# Designing a minibinder against a peptide ABC transporter substrate-binding protein

A phenylalanine, one of an adjacent pair on a helix, sits at the heart of this site, with charged residues and loops around it. The target is a peptide ABC transporter substrate-binding protein from Chloroflexota, possibly just one domain of it, and the binder is a 94-residue helical minibinder. All structures and binding effects here come from computation, not measurement.

Target sequence: MNLPESDWKHLSRLRPLALDRLCRRILQEAEAIIASAADRGSHRAYLDLYQHLREQDRVVADCFDNWRRSQGFFLLSLWHRYGLITDEELAGFTPEIQERVAASLPGQG

Starting binder: NRDESSRDERRKEFLRDWAEYFIEYVQYYYPEFKEASDEEFKEALEMLLEFMREFKKAEDIEDLAELFFEAMIFFRRLFRKIRDERRRRAWRRR

Folding the sequences together gives this model.
Amino acid sequence: MNLPESDWKHLSRLRPLALDRLCRRILQEAEAIIASAADRGSHRAYLDLYQHLREQDRVVADCFDNWRRSQGFFLLSLWHRYGLITDEELAGFTPEIQERVAASLPGQG
Amino acid sequence: NRDESSRDERRKEFLRDWAEYFIEYVQYYYPEFKEASDEEFKEALEMLLEFMREFKKAEDIEDLAELFFEAMIFFRRLFRKIRDERRRRAWRRR
Repeated sequence: MNLPESDWKHLSRLRPLALDRLCRRILQEAEAIIASAADRGSHRAYLDLYQHLREQDRVVADCFDNWRRSQGFFLLSLWHRYGLITDEELAGFTPEIQERVAASLPGQG
Repeated sequence: NRDESSRDERRKEFLRDWAEYFIEYVQYYYPEFKEASDEEFKEALEMLLEFMREFKKAEDIEDLAELFFEAMIFFRRLFRKIRDERRRRAWRRR
């Protein structure tokens, strides 16, 4: 099932914003790891930073690689789960898509 | 009871939507799947069967949602890996 054309266009307009939000979060977490070197030692902090960036590159690819309309519902749902779009931005999708995204969350009745 | 019956019908509807979406996804990635090594193909087939068994056992929407996300992430990562290995091989020929 492909997203409706209007929803795919809305998702595409949001893509640079969602990517920037994820990258800012990754960089903020990296700054915290770097700052921990004074307490944890430089070698440990370096290893943790390397692992963090390696793991987060996978998340960036999960969210933004293979950019195709057939993946749009999954991508939107994943962005929502990761907090990469706002409630106002989500409200810009058609009601059917909003309902399906909401149903993909735990504990929603 | 009416509320439980409505939840059952909504669950069945979502299960159909998610299964249909997953089937379309696998069909879409067929070209990359054909280029998989025998080991990658075996891994993909084994995981597909495992996800199908777990989909059949799932009883609530939360479990179905988590299974859907796990399956989609797994196959997106697998097909991305196959594509990237093909790119590295092509690069080495230059």

Each mutant is made from the best design so far, the template, and compared with it. Mutated residues always belong to the binder, and the partners they touch belong to the target.

## Trp18→Asn/Glu62→Asn

Trp18 rests against the target's Phe73 and Ser104, and Glu62 against Pro106. What do two asparagines do to complex formation?

Result: It is predicted to be strongly disfavoured. No reliable bound structure emerges, so neither mutation can be singled out.

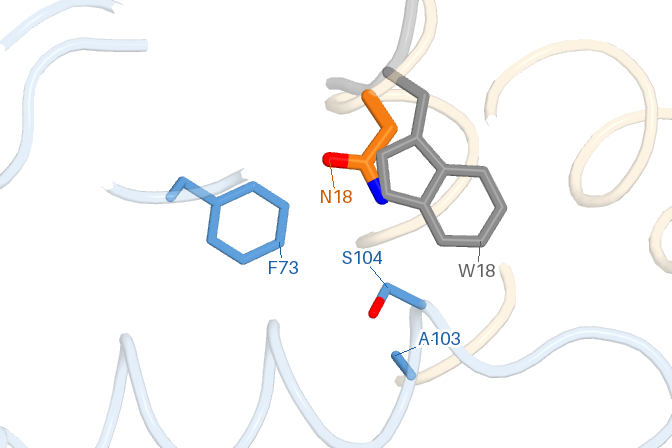
Trp18→Asn near Phe73, Ala103 and Ser104, with the old side chain gray, the new one orange and target residues blue. Dashes in these pictures mark polar contacts in a single prediction; the text counts only contacts that most of the models share.

## Glu62→His/Glu66→Trp

Beside Glu62, Glu66 forms a salt bridge with the target's Arg81. What is replacing both acids likely to do to binding?

Result: Likely diminish it greatly. The binder has no convincing placement, perhaps partly because tryptophan cannot supply the charge that pairs with Arg81.

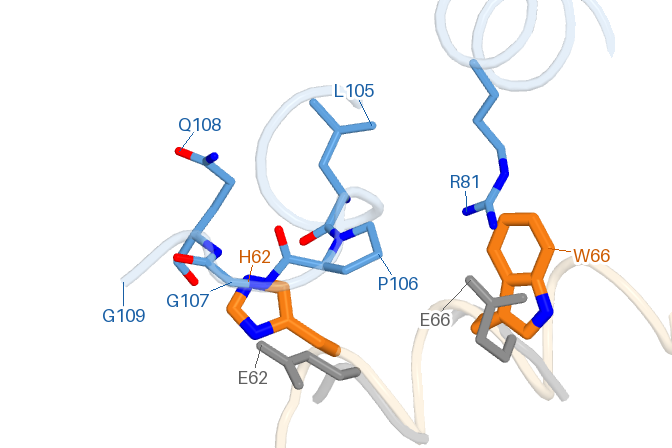
Glu62→His/Glu66→Trp laid onto the template's pose, near Arg81 and Pro106.

## Phe14→Val/Trp18→Asn/Arg83→Asp

Phe14 touches the target's Ala103, Trp18 touches Phe73 and Ser104, and Arg83 pairs with Asp65. How would binding shift with these mutations?

Result: It would probably strengthen, and this becomes the template. Val14 fits against Glu99, Arg100 and Ala103. Asn18 keeps Phe73 and hydrogen-bonds to Arg100 and Ser104, while Asp83 bonds to Asn66 and pairs with Arg68. Smaller side chains may let the first helix settle closer. Asn18 also appeared in the first mutant, so its company evidently matters.

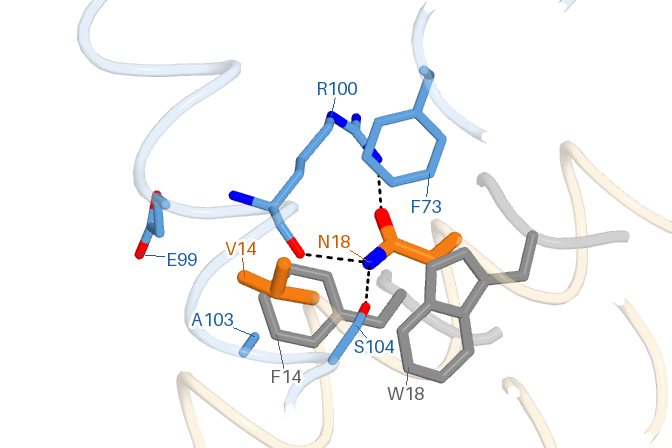
Trp18→Asn and Phe14→Val beside Phe73, Glu99, Arg100, Ala103 and Ser104.

## Ala65→Leu/Phe69→Tyr/Arg77→Met

Ala65 touches the target's Pro106, Phe69 lies among Ser77, Leu78, Arg81, Ser104 and Pro106, and Arg77 pairs with Asp62. How does complex formation respond?

Result: It is predicted to be about the same, and the template stays. Leu65 reaches Ser104 and Tyr69 bonds to that residue's backbone, but Met77 gives up the salt bridge. Gains and losses may cancel.

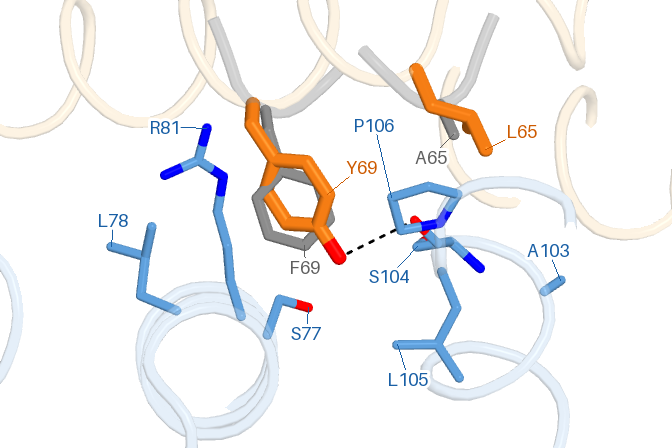
Phe69→Tyr and Ala65→Leu near Ser77, Leu78, Arg81, Ser104 and Pro106.

## Glu62→Leu/Ile73→Leu/Arg76→Glu

Glu62 now bonds to the target's Gly107 backbone, and Ile73 touches Leu78. Arg76 bonds to Gln71 and the backbones of Asp62 and Asp65. What is the likely effect on binding?

Result: Likely a steep decline, with no dependable pose. Glu76 would put negative charge near two target aspartates, though the other mutations could also be responsible.

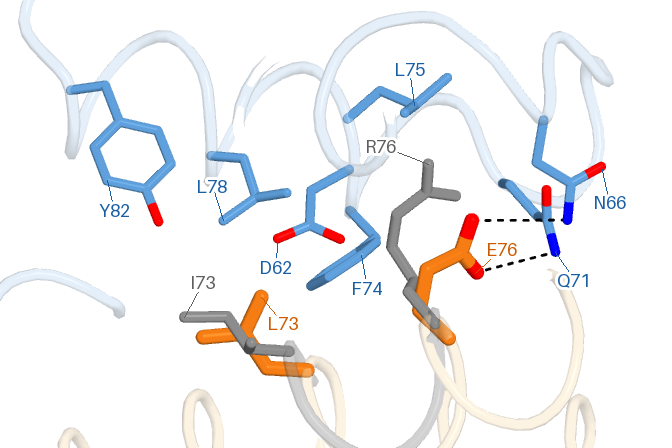
Arg76→Glu and Ile73→Leu near Asp62, Gln71, Phe74 and Leu78.

## Asn18→Leu/Glu66→Gln/Ile73→Lys

Asn18 bonds to the target's Arg100 and Ser104, Glu66 pairs with Arg81, and Ile73 meets Leu78. Which way would binding move?

Result: It would likely weaken sharply, and the modelled complex is unreliable. Each swap plausibly costs something: side-chain hydrogen bonds, a salt bridge, or a nonpolar partner for Leu78.

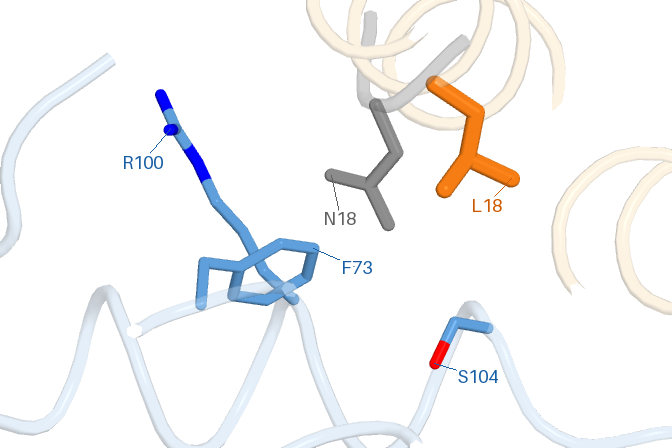
Asn18→Leu beside Phe73, Arg100 and Ser104.

## Arg11→Leu/Tyr30→His/Asp83→Trp

Arg11 bonds to the target's backbone at Ala103 and Leu105. Tyr30 and Asp83 both engage Arg68. What happens to complex formation?

Result: It is predicted to be heavily disfavoured, with no trustworthy arrangement. Leucine's side chain cannot hydrogen-bond and tryptophan has no charge, so both ends of the interface may loosen.

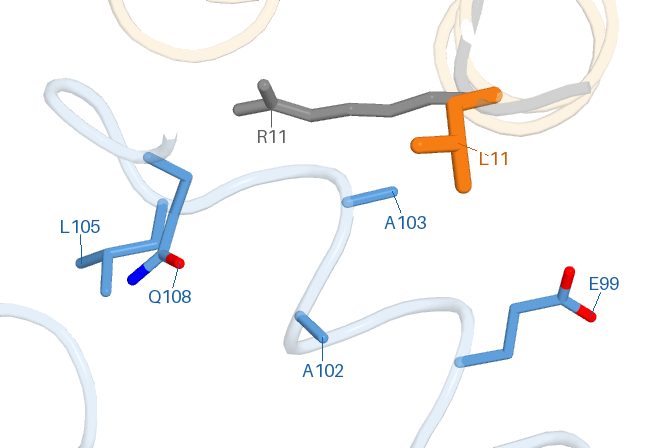
Arg11→Leu laid onto the template's pose, near Ala103 and Leu105.

## Leu15→Glu/Phe22→His/Glu62→Trp

Leu15 covers the target's Ala103 and Ser104, Phe22 meets Phe74, and Glu62 bonds to Gly107. What are these mutations likely to do to binding?

Result: Likely reduce it severely. The binder's position is uncertain, possibly because two nonpolar contacts turn polar while a bulky ring replaces Glu62.

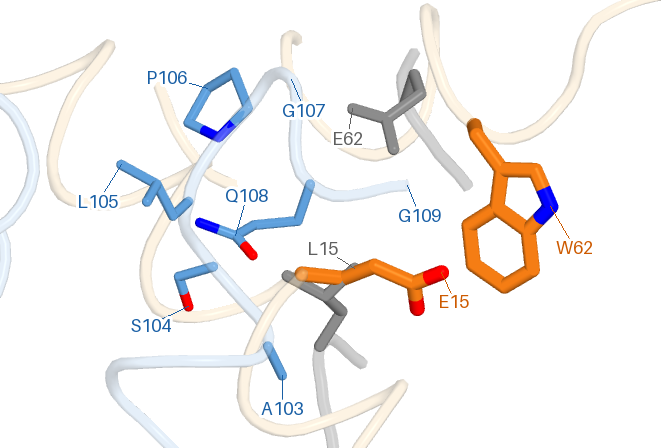
Glu62→Trp and Leu15→Glu laid onto the template's pose, along the target from Ala103 to Gly109.

## Tyr25→His/Arg76→Leu

Tyr25 bonds to the target's Ser70 and Gln71 and touches Phe74. Arg76 bonds to Asp62, Asp65 and Gln71. How would binding shift?

Result: It would probably strengthen, and the template takes both mutations. His25 retains Phe74 and the Gln71 bond. Leu76 packs against Phe74 and Asn66, bonding to the latter through its own backbone, and the binder's Tyr29 and Arg80 gain hydrogen bonds. Nonpolar cover for Phe74 may outweigh the arginine's bonds, though neither mutation is tested alone.

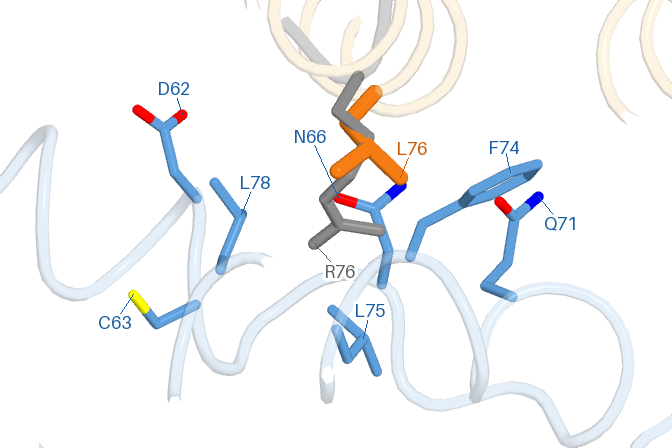
Arg76→Leu near Asp62, Asn66, Gln71, Phe74 and Leu78.

## Arg11→His/Asp17→Leu/Phe79→Tyr

Arg11 holds the target's Ala103 and Leu105 backbones, Asp17 only grazes Arg100, and Phe79 leans on Arg68. How does complex formation change?

Result: It is predicted to be favoured, and all three carry forward. His11 keeps the backbone bonds and adds packing with Pro106 and Gly109. Leu17's backbone bonds to Arg100, and Tyr79 stays on Arg68. A closer fit to the Pro106 loop may help, despite lost bonds from Asn18 to Ser104 and Glu62 to Gly107.

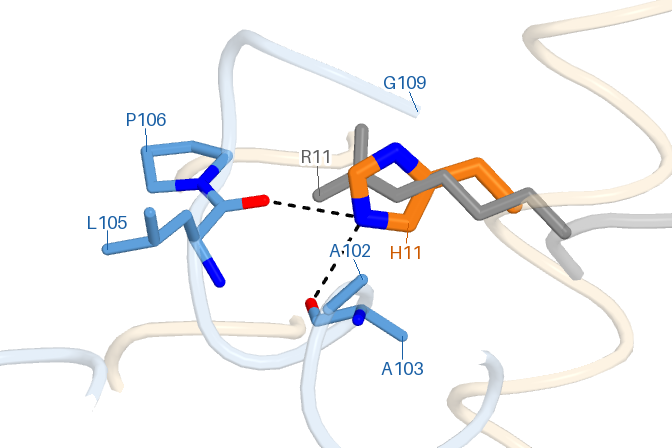
Arg11→His against Ala103, Leu105, Pro106 and Gly109.

## Tyr21→Phe/Glu43→Arg

Tyr21 packs against the target's Met1, Phe73 and Phe74 and bonds to the Met1 and Ser70 backbones. Glu43 has no lasting partner. What is the likely effect on binding?

Result: Likely a large loss, so the template stands. Phe21 keeps the packing but not the bonds, and the binder's His11 slips from Leu105 and Pro106. Arg43 stays off the target, so any effect it has is presumably indirect.

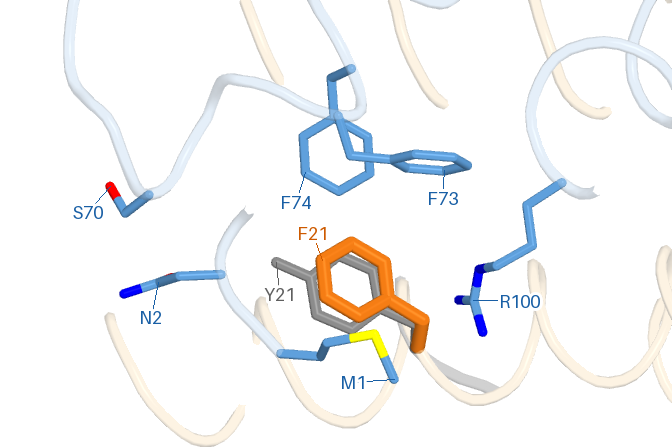
Tyr21→Phe among Met1, Ser70, Phe73 and Phe74.

## His11→Ser/Ala65→Trp/Phe68→Ile

His11 and Ala65 both touch the target's Pro106, and Phe68 meets Phe74. How would binding respond?

Result: It would likely weaken greatly. Ser11 merely brushes Ala103, and Ile68 loses Phe74. Trp65 adds packing and a backbone bond at Ser104, apparently too little to compensate.

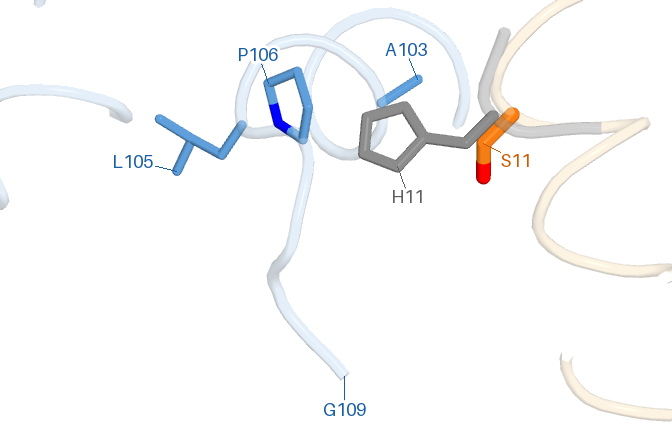
His11→Ser near Ala103, Leu105, Pro106 and Gly109.

## Arg7→Lys/Tyr21→Phe/Glu39→Ala

Arg7 and Glu39 make no stable target contact, while Tyr21 both packs and hydrogen-bonds. What happens to complex formation?

Result: It is predicted to be essentially unaffected, and the template is kept. Phe21 again packs against Met1, Phe73 and Phe74. The hydroxyl therefore looks dispensable here, casting suspicion on Glu43→Arg in the earlier pairing, although the contacts do not explain why.

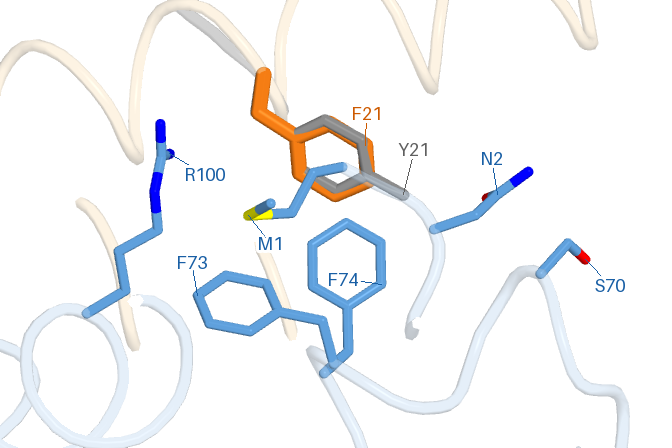
Tyr21→Phe beside Met1, Ser70, Phe73 and Phe74.

## Leu15→Thr/Tyr21→Met/Asp83→Glu

Leu15 touches the target's Ala103, Tyr21 meets both phenylalanines, and Asp83 pairs with Arg68. What is this set likely to do to binding?

Result: Likely diminish it. Glu83 preserves the salt bridge, but Thr15 hardly reaches Ala103 and Met21 leaves the phenylalanines, touching Met1 and Arg100. The binder's His11 also loses its backbone bonds. Poorer packing along the first helix is a plausible cause.

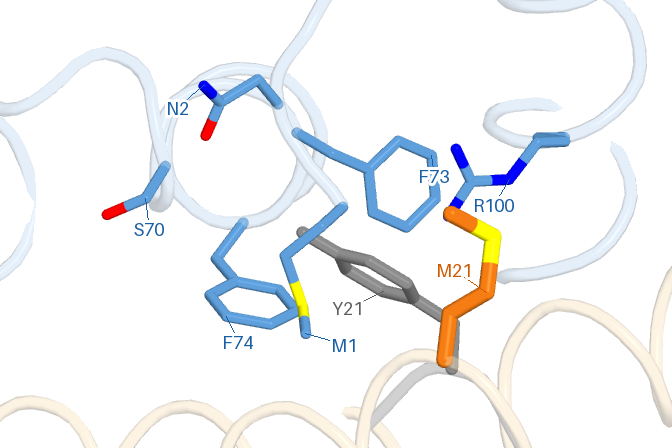
Tyr21→Met near Met1, Phe73, Phe74 and Arg100.

## Val14→Ile/Ile61→Gln

Val14 sits against the target's Glu99, Arg100 and Ala103, and Ile61 against Pro106. How would binding shift?

Result: It would likely weaken, so the template stays. Ile14 keeps the same partners, but Gln61 leaves Pro106 and the binder's His11 loses its backbone bonds. Either extra bulk at 14 or polarity at 61 could unsettle the loop.

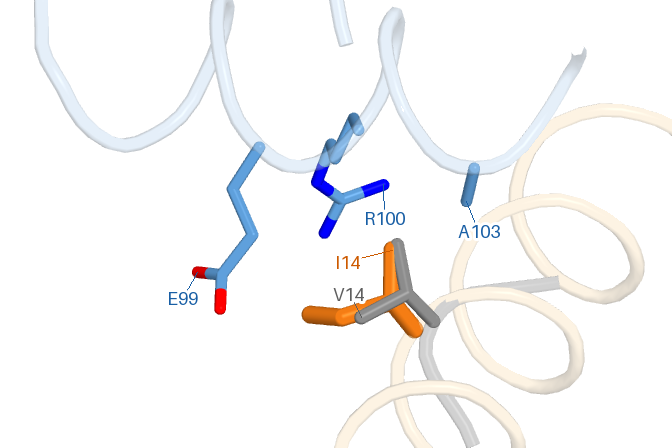
Val14→Ile against Glu99, Arg100 and Ala103.

## Ala65→Tyr/Arg80→Tyr/Arg86→Asp

Ala65 touches the target's Pro106. Arg80 pairs with Asp62 and bonds to Ala61 and Asn66, while Arg86 lies near the like-charged Arg68. How does complex formation fare?

Result: It is predicted to be strongly disfavoured. Asp86 removes the like-charge pairing, but Tyr80 trades a salt bridge for hydrogen bonds. Tyr65 spreads over Ser104, Leu105 and Pro106 as the binder's His11 loses the latter two, suggesting crowding.

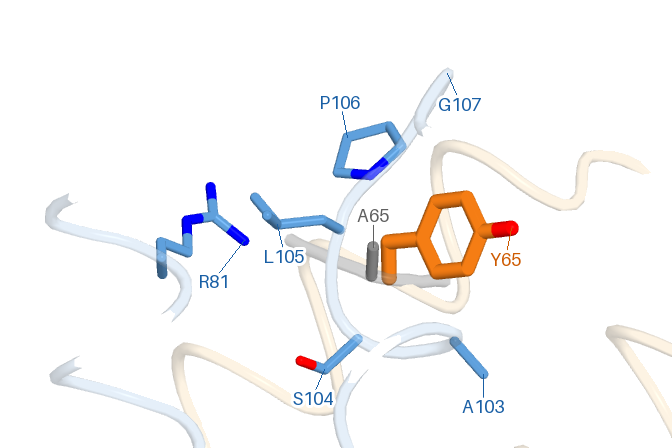
Ala65→Tyr near Ser104, Leu105 and Pro106.

## The overall best design

The best design carries Arg11→His/Phe14→Val/Asp17→Leu/Trp18→Asn/Tyr25→His/Arg76→Leu/Phe79→Tyr/Arg83→Asp. Its interface is confidently modelled, and it is predicted to bind far better than the starting binder.

Final binder: NRDESSRDERHKEVLRLNAEYFIEHVQYYYPEFKEASDEEFKEALEMLLEFMREFKKAEDIEDLAELFFEAMIFFLRLYRKIDDERRRRAWRRR

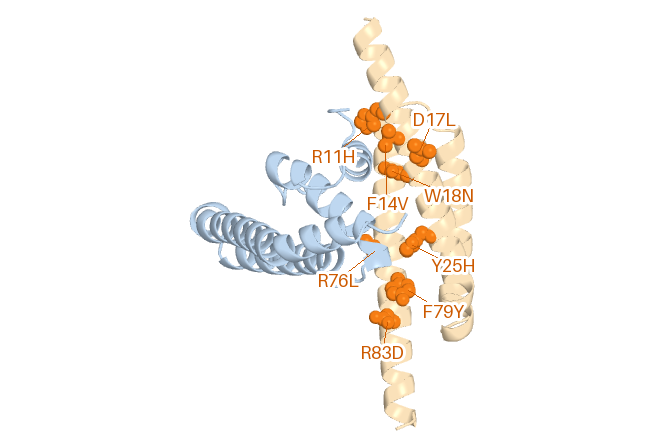
The final complex, with the target pale blue, the binder pale orange and side chains that differ from the start as orange spheres.

## What this target wants from a binder

The predictions favour nonpolar cover for the target's Phe73, Phe74 and Leu78. On the binder, that means an aromatic ring at 21, phenylalanines at 22 and 68, and Met72, Ile73 and Leu76. Around the target's Ala103 and Pro106, they favour compact Val14, nonpolar Leu15 and Ile61, and hydrogen-bonding side chains at 11 and 18, here histidine and asparagine.

At the rim, the favoured design matches charges: binder Glu66 with target Arg81, Asp83 with Arg68, and Arg80 with Asp62.

The predictions argue against large aromatics at binder position 65, an acid at 76, and leucine or serine at 11. Every mutant replacing Glu62 also fares far worse, and even a mutation off the interface, such as Glu43→Arg, may not be harmless. Because mutations always come in groups, these preferences remain inferences.